The target is a BppU N-terminal domain-containing protein from Megasphaera elsdenii.

Target sequence: MAKIKQTTPTHDFVVPQGEDFIFQLKLYTGDNTGKQPLNITGYQFRCEVREEAGDDSPAMTADCHIVNNVSGIVEIHFKADDSDTLELDGTYYGELSQYTYDVFEVDSDGLEKRILCGYLYVSPSVSNR

Starting antibody Fv, numbered sequentially along each chain: VH: QVQLVQSGAELKKPGSSVKVSCKASGYTFTGHSMNWVKQAPGQGLEWIGRIRPRSGRTHYNQDFKDKATLTVDKSTNTAYMELSSLRSEDTAVYYCARTKGSTISDWGQGTLVTVSS VL: DIQMTQSPSTLSASVGDRVTITCKASENVELFLSWYQQKPGKAPKLLIYGADKLETGVPSRFSGSGSGTDFTLTISSLQPDDFATYYCGQSIFPPATFGQGTKVEVK

Structure prediction before any mutation:
Amino acid sequence: MAKIKQTTPTHDFVVPQGEDFIFQLKLYTGDNTGKQPLNITGYQFRCEVREEAGDDSPAMTADCHIVNNVSGIVEIHFKADDSDTLELDGTYYGELSQYTYDVFEVDSDGLEKRILCGYLYVSPSVSNR
Amino acid sequence: QVQLVQSGAELKKPGSSVKVSCKASGYTFTGHSMNWVKQAPGQGLEWIGRIRPRSGRTHYNQDFKDKATLTVDKSTNTAYMELSSLRSEDTAVYYCARTKGSTISDWGQGTLVTVSS
Amino acid sequence: DIQMTQSPSTLSASVGDRVTITCKASENVELFLSWYQQKPGKAPKLLIYGADKLETGVPSRFSGSGSGTDFTLTISSLQPDDFATYYCGQSIFPPATFGQGTKVEVK
């Protein structure tokens, strides 16, 4: 039996602890050739952050909201208050602590697909908030 | 200066348990994970697991999840590792070691645990 | 799990020699690779972190290089204090794993 390889696109982020960190995903139909913006009307999105993938519960959950359903644009927000609760391995801004995350889409039929995964590197902050 | 001072050597019989301590000083104890590492005689280094001191959350090497239990006492800046159901292959030096950023950086002096009948 | 394989397992060298030890990771560990020195009866001592960054207090004759899966520790001119066992390791991708060690001994 051939080995199955992970095919979800990957991207790593570096975020300061206690900062609102926001990014957008633009979703398309198909692959490289002839792809169109994906209409995500009726879709839902979920983004969980964990210290390790097998943990029983996430360390935090990002807010996901559809910015433009016809153009396939969804916004992912790691909230400052949530990241402020993450346990770190350092006190200096260059001492990054690794978390893992993924983003799931749930289409209008309830079918789930992982559309992005990677590492979230959290940088300690000096200022109290 | 970071210091990790471990409890002394232990001589144990098969089937018993042992609790090794690691007292930390010179840094913010709750700001860094504490790791435990096994080194059997003449062998290399084998990671047992780590503990987040603030929450007590642990992650174990699957090979040790039924053998080792990691805890902390935040009031004394001390990490503990308990080994259960001791067998002769548990004879080793056990190290505590602090994570700094992405690296296991500072090591305790080691605790020899000898298991013999 | 990410396997770390060192070469050679044992290396005989004389004071003044340039010593090179390699470490191969079974998966991409980016720059998150550390090197440790261990002498008999002592705890490991961190030498290099982040593949090429020298830990405070470590002599400048030690250097590291590499990224991804292939890493090298170099001692530019071996000193008597450098006869020891060396380990590479990674701890950012659980479970943390170490190479099997390279013993550097007197020729």

All structures and outcomes here are computational predictions, and none has been confirmed by experiment.

## Trial 1: CDR-H2 and H3

Heavy-chain R57→N + S102→V is predicted to be beneficial and becomes the parent. R57 forms a salt bridge with target D55, whereas N57 only grazes target E51. Position 102 brushes target L96 as either serine or valine, and light-chain I92 gains packing against target Y121. These contacts do not readily explain the gain.

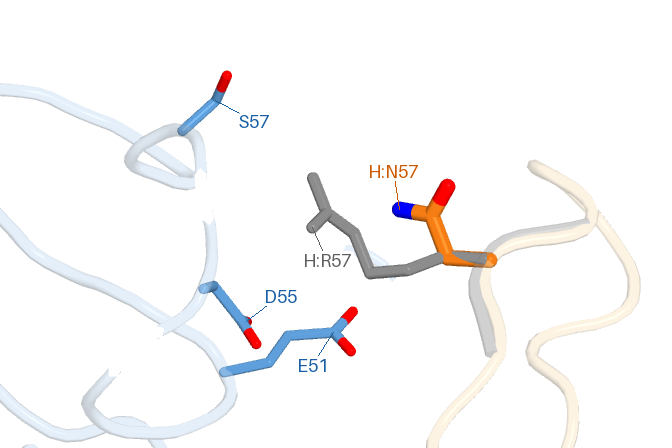
Heavy-chain R57→N, with the old side chain gray, the new one orange, and target E51, D55 and S57 blue. Throughout, dashed lines are the polar contacts of just the one model drawn; some don't hold up in repeat predictions, and the text doesn't count them.

## Trial 2: Four loops

Heavy-chain H32→Q + R54→S + K100→R with light-chain I92→S scores far below the parent and yields no reliable pose. In the parent, H32 rests on target D89 and G90, R54 on target E87, K100 on target E95, and I92 on target Q98 and Y121. Disturbing so many supports together may be the cause.

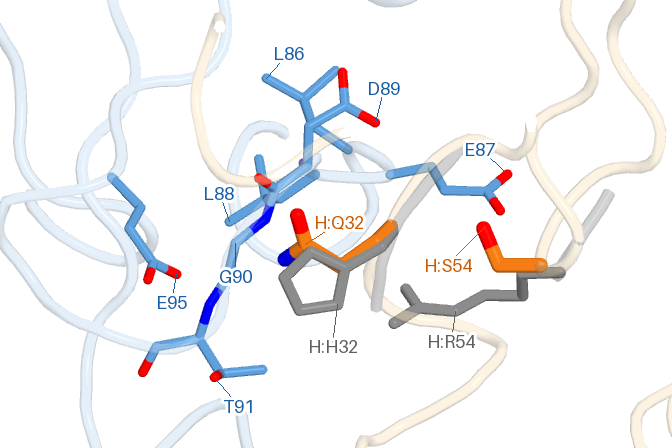
Heavy-chain H32→Q + R54→S, overlaid on the parent's pose, near target E87, D89 and G90.

## Trial 3: Two glycines and CDR-L3

Heavy-chain G31→K + G101→K with light-chain I92→T + F93→P is predicted to be strongly deleterious, and the complex cannot be modelled with confidence. The parent's G31 and G101 make backbone-to-backbone hydrogen bonds with target G90 and D89, respectively. Lysines may crowd these close approaches, while proline removes the aromatic ring that lies against target Y119.

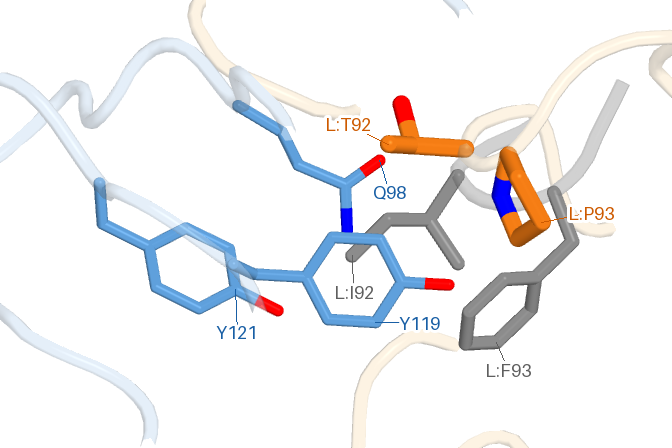
Light-chain I92→T + F93→P, overlaid on the parent's pose, near target Q98, Y119 and Y121.

## Trial 4: Charge in CDR-H2

Heavy-chain R52→K + S55→D underperforms severely in silico, leaving no dependable pose. R52 forms salt bridges with both target E51 and D89, an arrangement that lysine's smaller charged group may not sustain. S55 hydrogen-bonds to target E87, which would probably repel an aspartate.

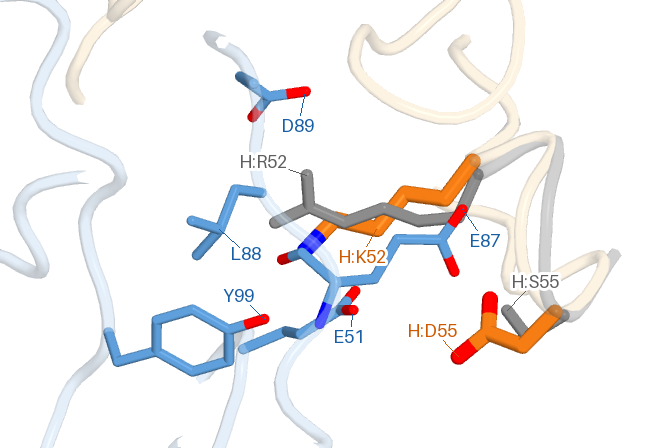
Heavy-chain R52→K + S55→D, overlaid on the parent's pose, near target E51, E87 and D89.

## Trial 5: The base of CDR-H3

With heavy-chain T99→S, the modelled interaction gets stronger, and the substitution is kept. Threonine packs against target D89, which serine hardly reaches. Hydrogen bonds appear from heavy-chain H32 and V102 to the backbones of target D89 and L96, and from heavy-chain N57 to target E51, although heavy-chain H59 loses packing on target D55. Removing a methyl group may let the neighbouring loops settle.

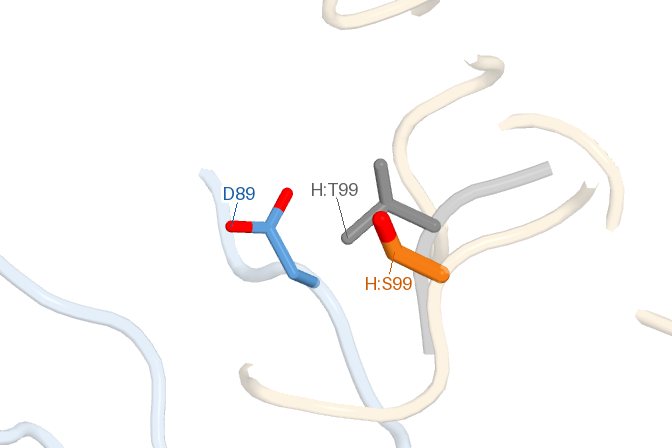
Heavy-chain T99→S beside target D89.

## Trial 6: Uncharged polar side chains

Heavy-chain N57→Y + K100→N + V102→T with light-chain P94→T is predicted to bind worse. Y57 trades a hydrogen bond with target E51 for one with D55. N100 and T102 retain contact with target E95 and L96, and T94 skims target E52. The cost may lie elsewhere, since heavy-chain H32 and S33 each lose a contact with target D89, and light-chain I92 loses its hydrogen bond to target Q98.

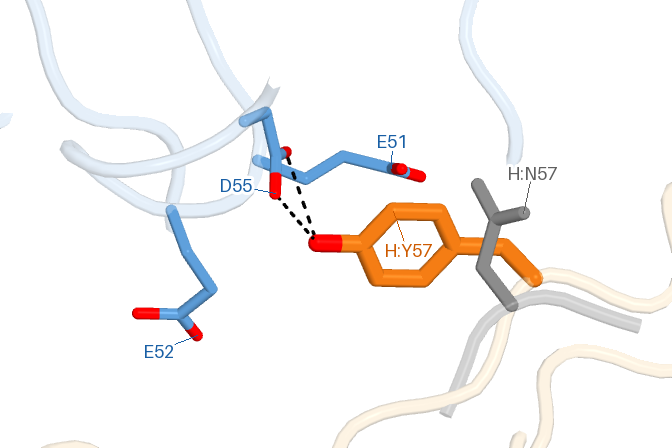
Heavy-chain N57→Y with target E51, E52 and D55.

## Trial 7: Heavy-chain positions 50 and 101

Heavy-chain R50→K + G101→F scores far below the parent, with no trustworthy pose. R50 ordinarily pairs with target E52, and G101 bonds to the backbone of target D89. Lysine preserves the charge, so the bulky phenylalanine is the likelier cause, though it is not tested alone.

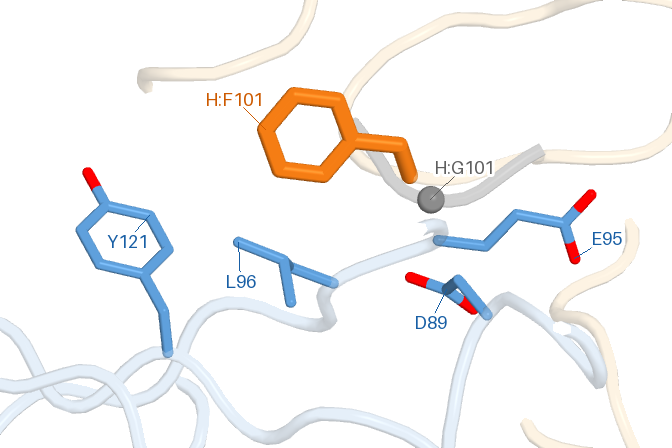
Heavy-chain G101→F with target D89, E95, L96 and Y121.

## Trial 8: CDR-H3 and L3

Under heavy-chain S99→T + K100→V + V102→P with light-chain F93→Y, the modelled interaction gets much weaker. Proline has no amide hydrogen, and the backbone bond from position 102 to target L96 disappears. The heavy-chain H32 and N57 hydrogen bonds that arrived with S99 also vanish. V100 still meets target E95 and Y93 adds packing on target Q98, apparently without compensating.

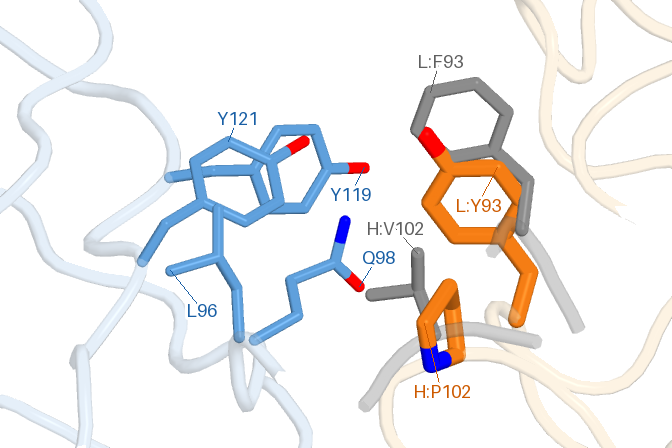
Light-chain F93→Y and heavy-chain V102→P with target L96, Q98, Y119 and Y121.

## Trial 9: An aromatic in CDR-H3

Heavy-chain V102→Y is predicted to be neutral, so the parent stands. The backbone bond to target L96 goes, as do other hydrogen bonds to target E51 and Q98. These losses may be offset by gains that include a salt bridge from heavy-chain R50 to target D89 and packing of light-chain F32 on target Y121.

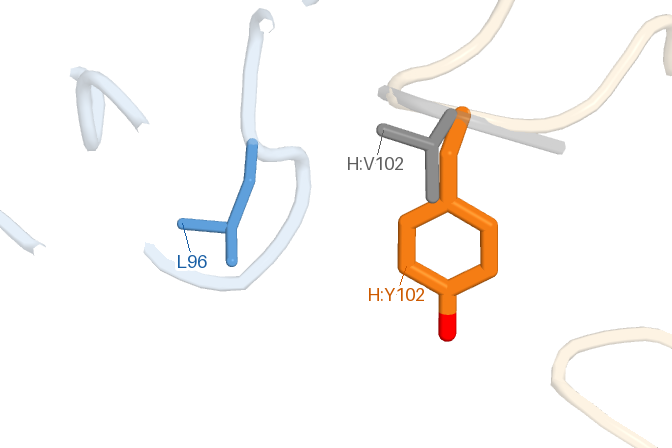
Heavy-chain V102→Y beside target L96.

## Trial 10: CDR-H1 and H2

Heavy-chain S33→H + R54→L is predicted to bind far worse, and its placement is uncertain. In the parent, S33 hydrogen-bonds to target D89, and R54 to target E87 and the backbone of T85. Histidine may be too large for its site, and leucine's side chain cannot donate a hydrogen bond.

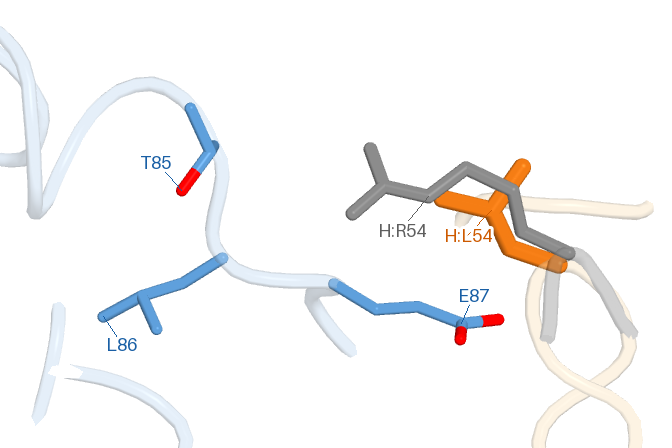
Heavy-chain R54→L, overlaid on the parent's pose, near target T85, L86 and E87.

## Trial 11: Conservative exchanges

Heavy-chain K100→R with light-chain I92→V outperforms the parent in silico and replaces it. Arginine lies against target E95 as lysine does. The shorter valine eases away from target Q98 and Y121, perhaps making room for light-chain F32, which now packs on that tyrosine. Neither substitution can be credited separately.

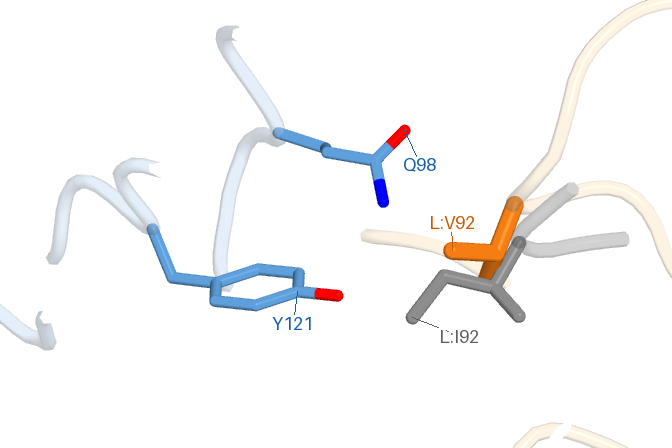
Light-chain I92→V with target Q98 and Y121.

## Trial 12: An acid in CDR-H1

Heavy-chain G31→D scores level with the parent and is not retained. Aspartate keeps the backbone bond to target G90 and adds packing on target T91. The position thus appears to have room for a side chain, although the extra contact brings no clear benefit.

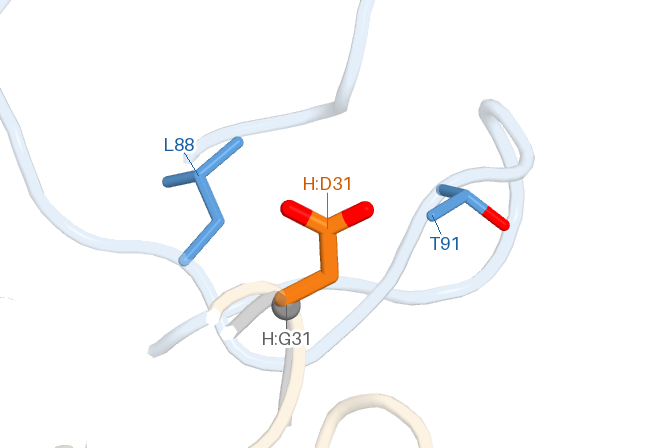
Heavy-chain G31→D with target L88 and T91.

## Trial 13: Heavy-chain positions 32 and 101

Heavy-chain H32→S + G101→L is predicted to be highly deleterious, and no convincing complex emerges. Both original residues engage target D89. Serine removes the ring resting on target D89 and G90, while leucine may obstruct the backbone approach that glycine allows.

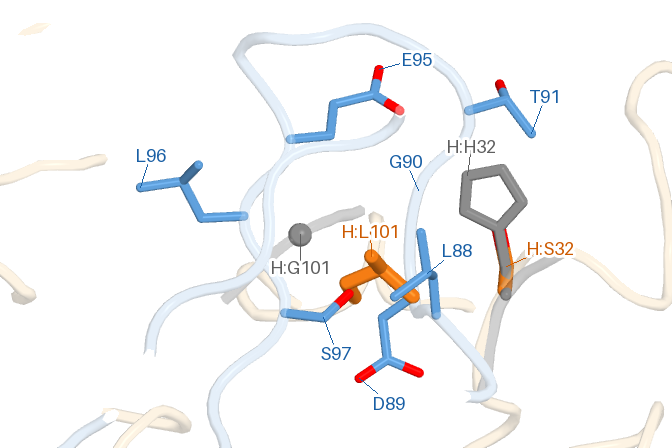
Heavy-chain H32→S + G101→L, overlaid on the parent's pose, near target D89, G90, E95 and L96.

## Trial 14: CDR-H1, H3 and L3

Heavy-chain G31→D + S33→G + I104→R with light-chain A96→P is predicted to bind better and is carried forward. D31 again reaches target T91. G33 gives up the serine side-chain bond to target D89 but keeps the backbone one, and positions 104 and 96 make no lasting target contact before or after.

Elsewhere, heavy-chain R54 gains a hydrogen bond to the backbone of target L86, and heavy-chain N57 and V102 pack on target E51 and Y121. Heavy-chain H32 loses its hydrogen bond to target D89, and heavy-chain R100 leaves target E95. Since D31 alone is neutral, the gain probably involves the other substitutions, perhaps through loop shape.

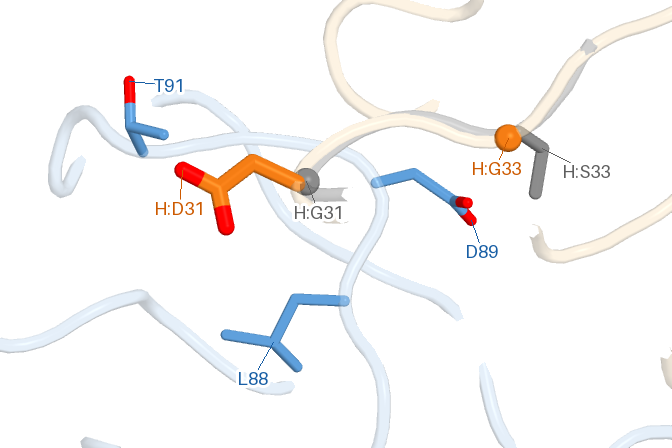
Heavy-chain G31→D + S33→G with target L88, D89 and T91.

## Trial 15: Smaller side chains

Heavy-chain S99→A with light-chain E30→D leaves the modelled interaction about as strong, and the parent stays. Alanine packs on target D89 as serine now does, suggesting that the hydroxyl is dispensable. D30 withdraws from the like-charged target D12, without a net gain for the pair.

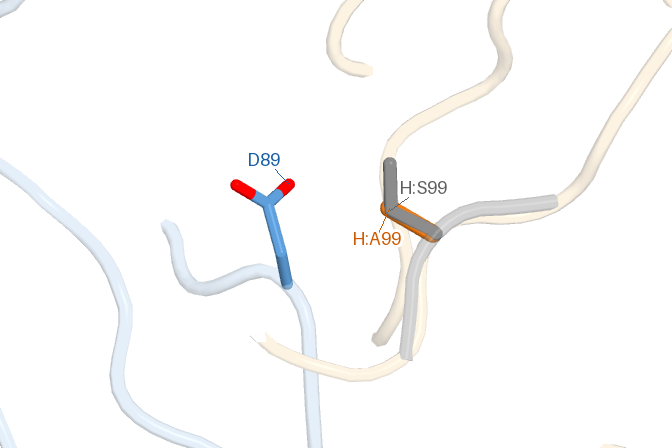
Heavy-chain S99→A beside target D89.

## Trial 16: Heavy-chain positions 31 and 101

Heavy-chain D31→Q + G101→T greatly underperforms in silico and gives no secure pose. The parent residues bond to the backbones of target G90 and D89. Position 31 already accepts a side chain, so suspicion falls on the branched threonine at 101.

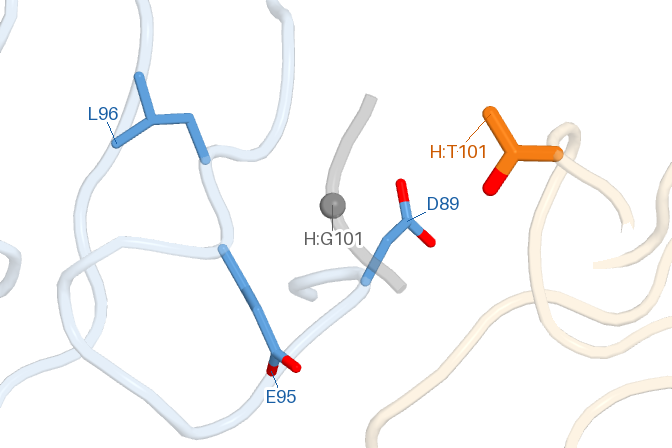
Heavy-chain G101→T, overlaid on the parent's pose, near target D89, E95 and L96.

## Trial 17: Two serines

Heavy-chain S55→T + S99→P scores below the parent. T55 keeps a side-chain hydrogen bond to target E87 but loses the backbone one, while P99 still packs on target D89. Heavy-chain R52 releases target Y99, and heavy-chain R54 releases target L86. New bonds to target E51 and L88 seem insufficient to make up the difference.

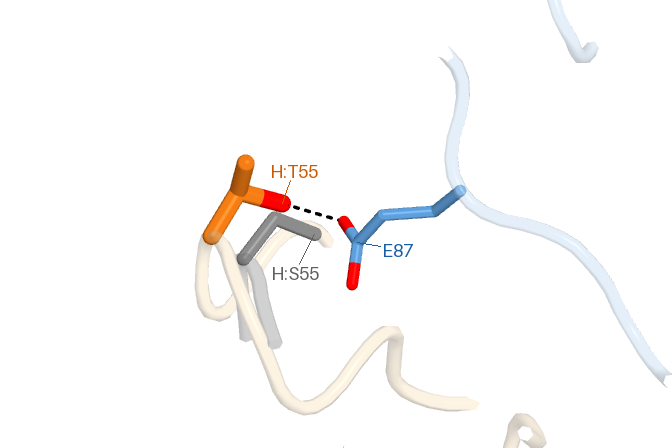
Heavy-chain S55→T beside target E87.

## The resulting design

The best design comes from trial 14 and scores far above the start. It carries heavy-chain G31→D + S33→G + R57→N + T99→S + K100→R + S102→V + I104→R and light-chain I92→V + A96→P.

Final sequence: VH: QVQLVQSGAELKKPGSSVKVSCKASGYTFTDHGMNWVKQAPGQGLEWIGRIRPRSGNTHYNQDFKDKATLTVDKSTNTAYMELSSLRSEDTAVYYCARSRGVTRSDWGQGTLVTVSS VL: DIQMTQSPSTLSASVGDRVTITCKASENVELFLSWYQQKPGKAPKLLIYGADKLETGVPSRFSGSGSGTDFTLTISSLQPDDFATYYCGQSVFPPPTFGQGTKVEVK

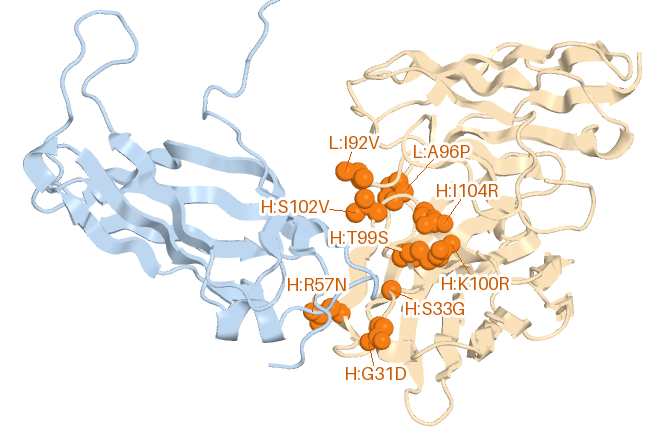
The final complex, with the target pale blue, the binder pale orange and side chains that differ from the start as orange spheres.

The predictions favor a binder that holds the target's acidic E87–G90 loop closely, with backbone hydrogen bonds from heavy-chain positions 31, 33 and 101 and the ring of heavy-chain H32 alongside. Small heavy-chain residues suit this region: glycine or serine at 33, serine or alanine at 99, and glycine at 101. Heavy-chain R50 and R52 supply positive charge for target E51, E52 and D89, while heavy-chain R54 and S55 hydrogen-bond to target E87. Nearby, heavy-chain V102 and light-chain F93 offer nonpolar surfaces to target Y121 and Y119.

The clearest change to avoid is replacing heavy-chain G101, since every such variant loses a reliable pose, although each also carries other substitutions. With the same caveat, the predictions disfavor proline at heavy-chain 99 or 102, an acid facing target E87, and replacement of heavy-chain R50, R52 or R54.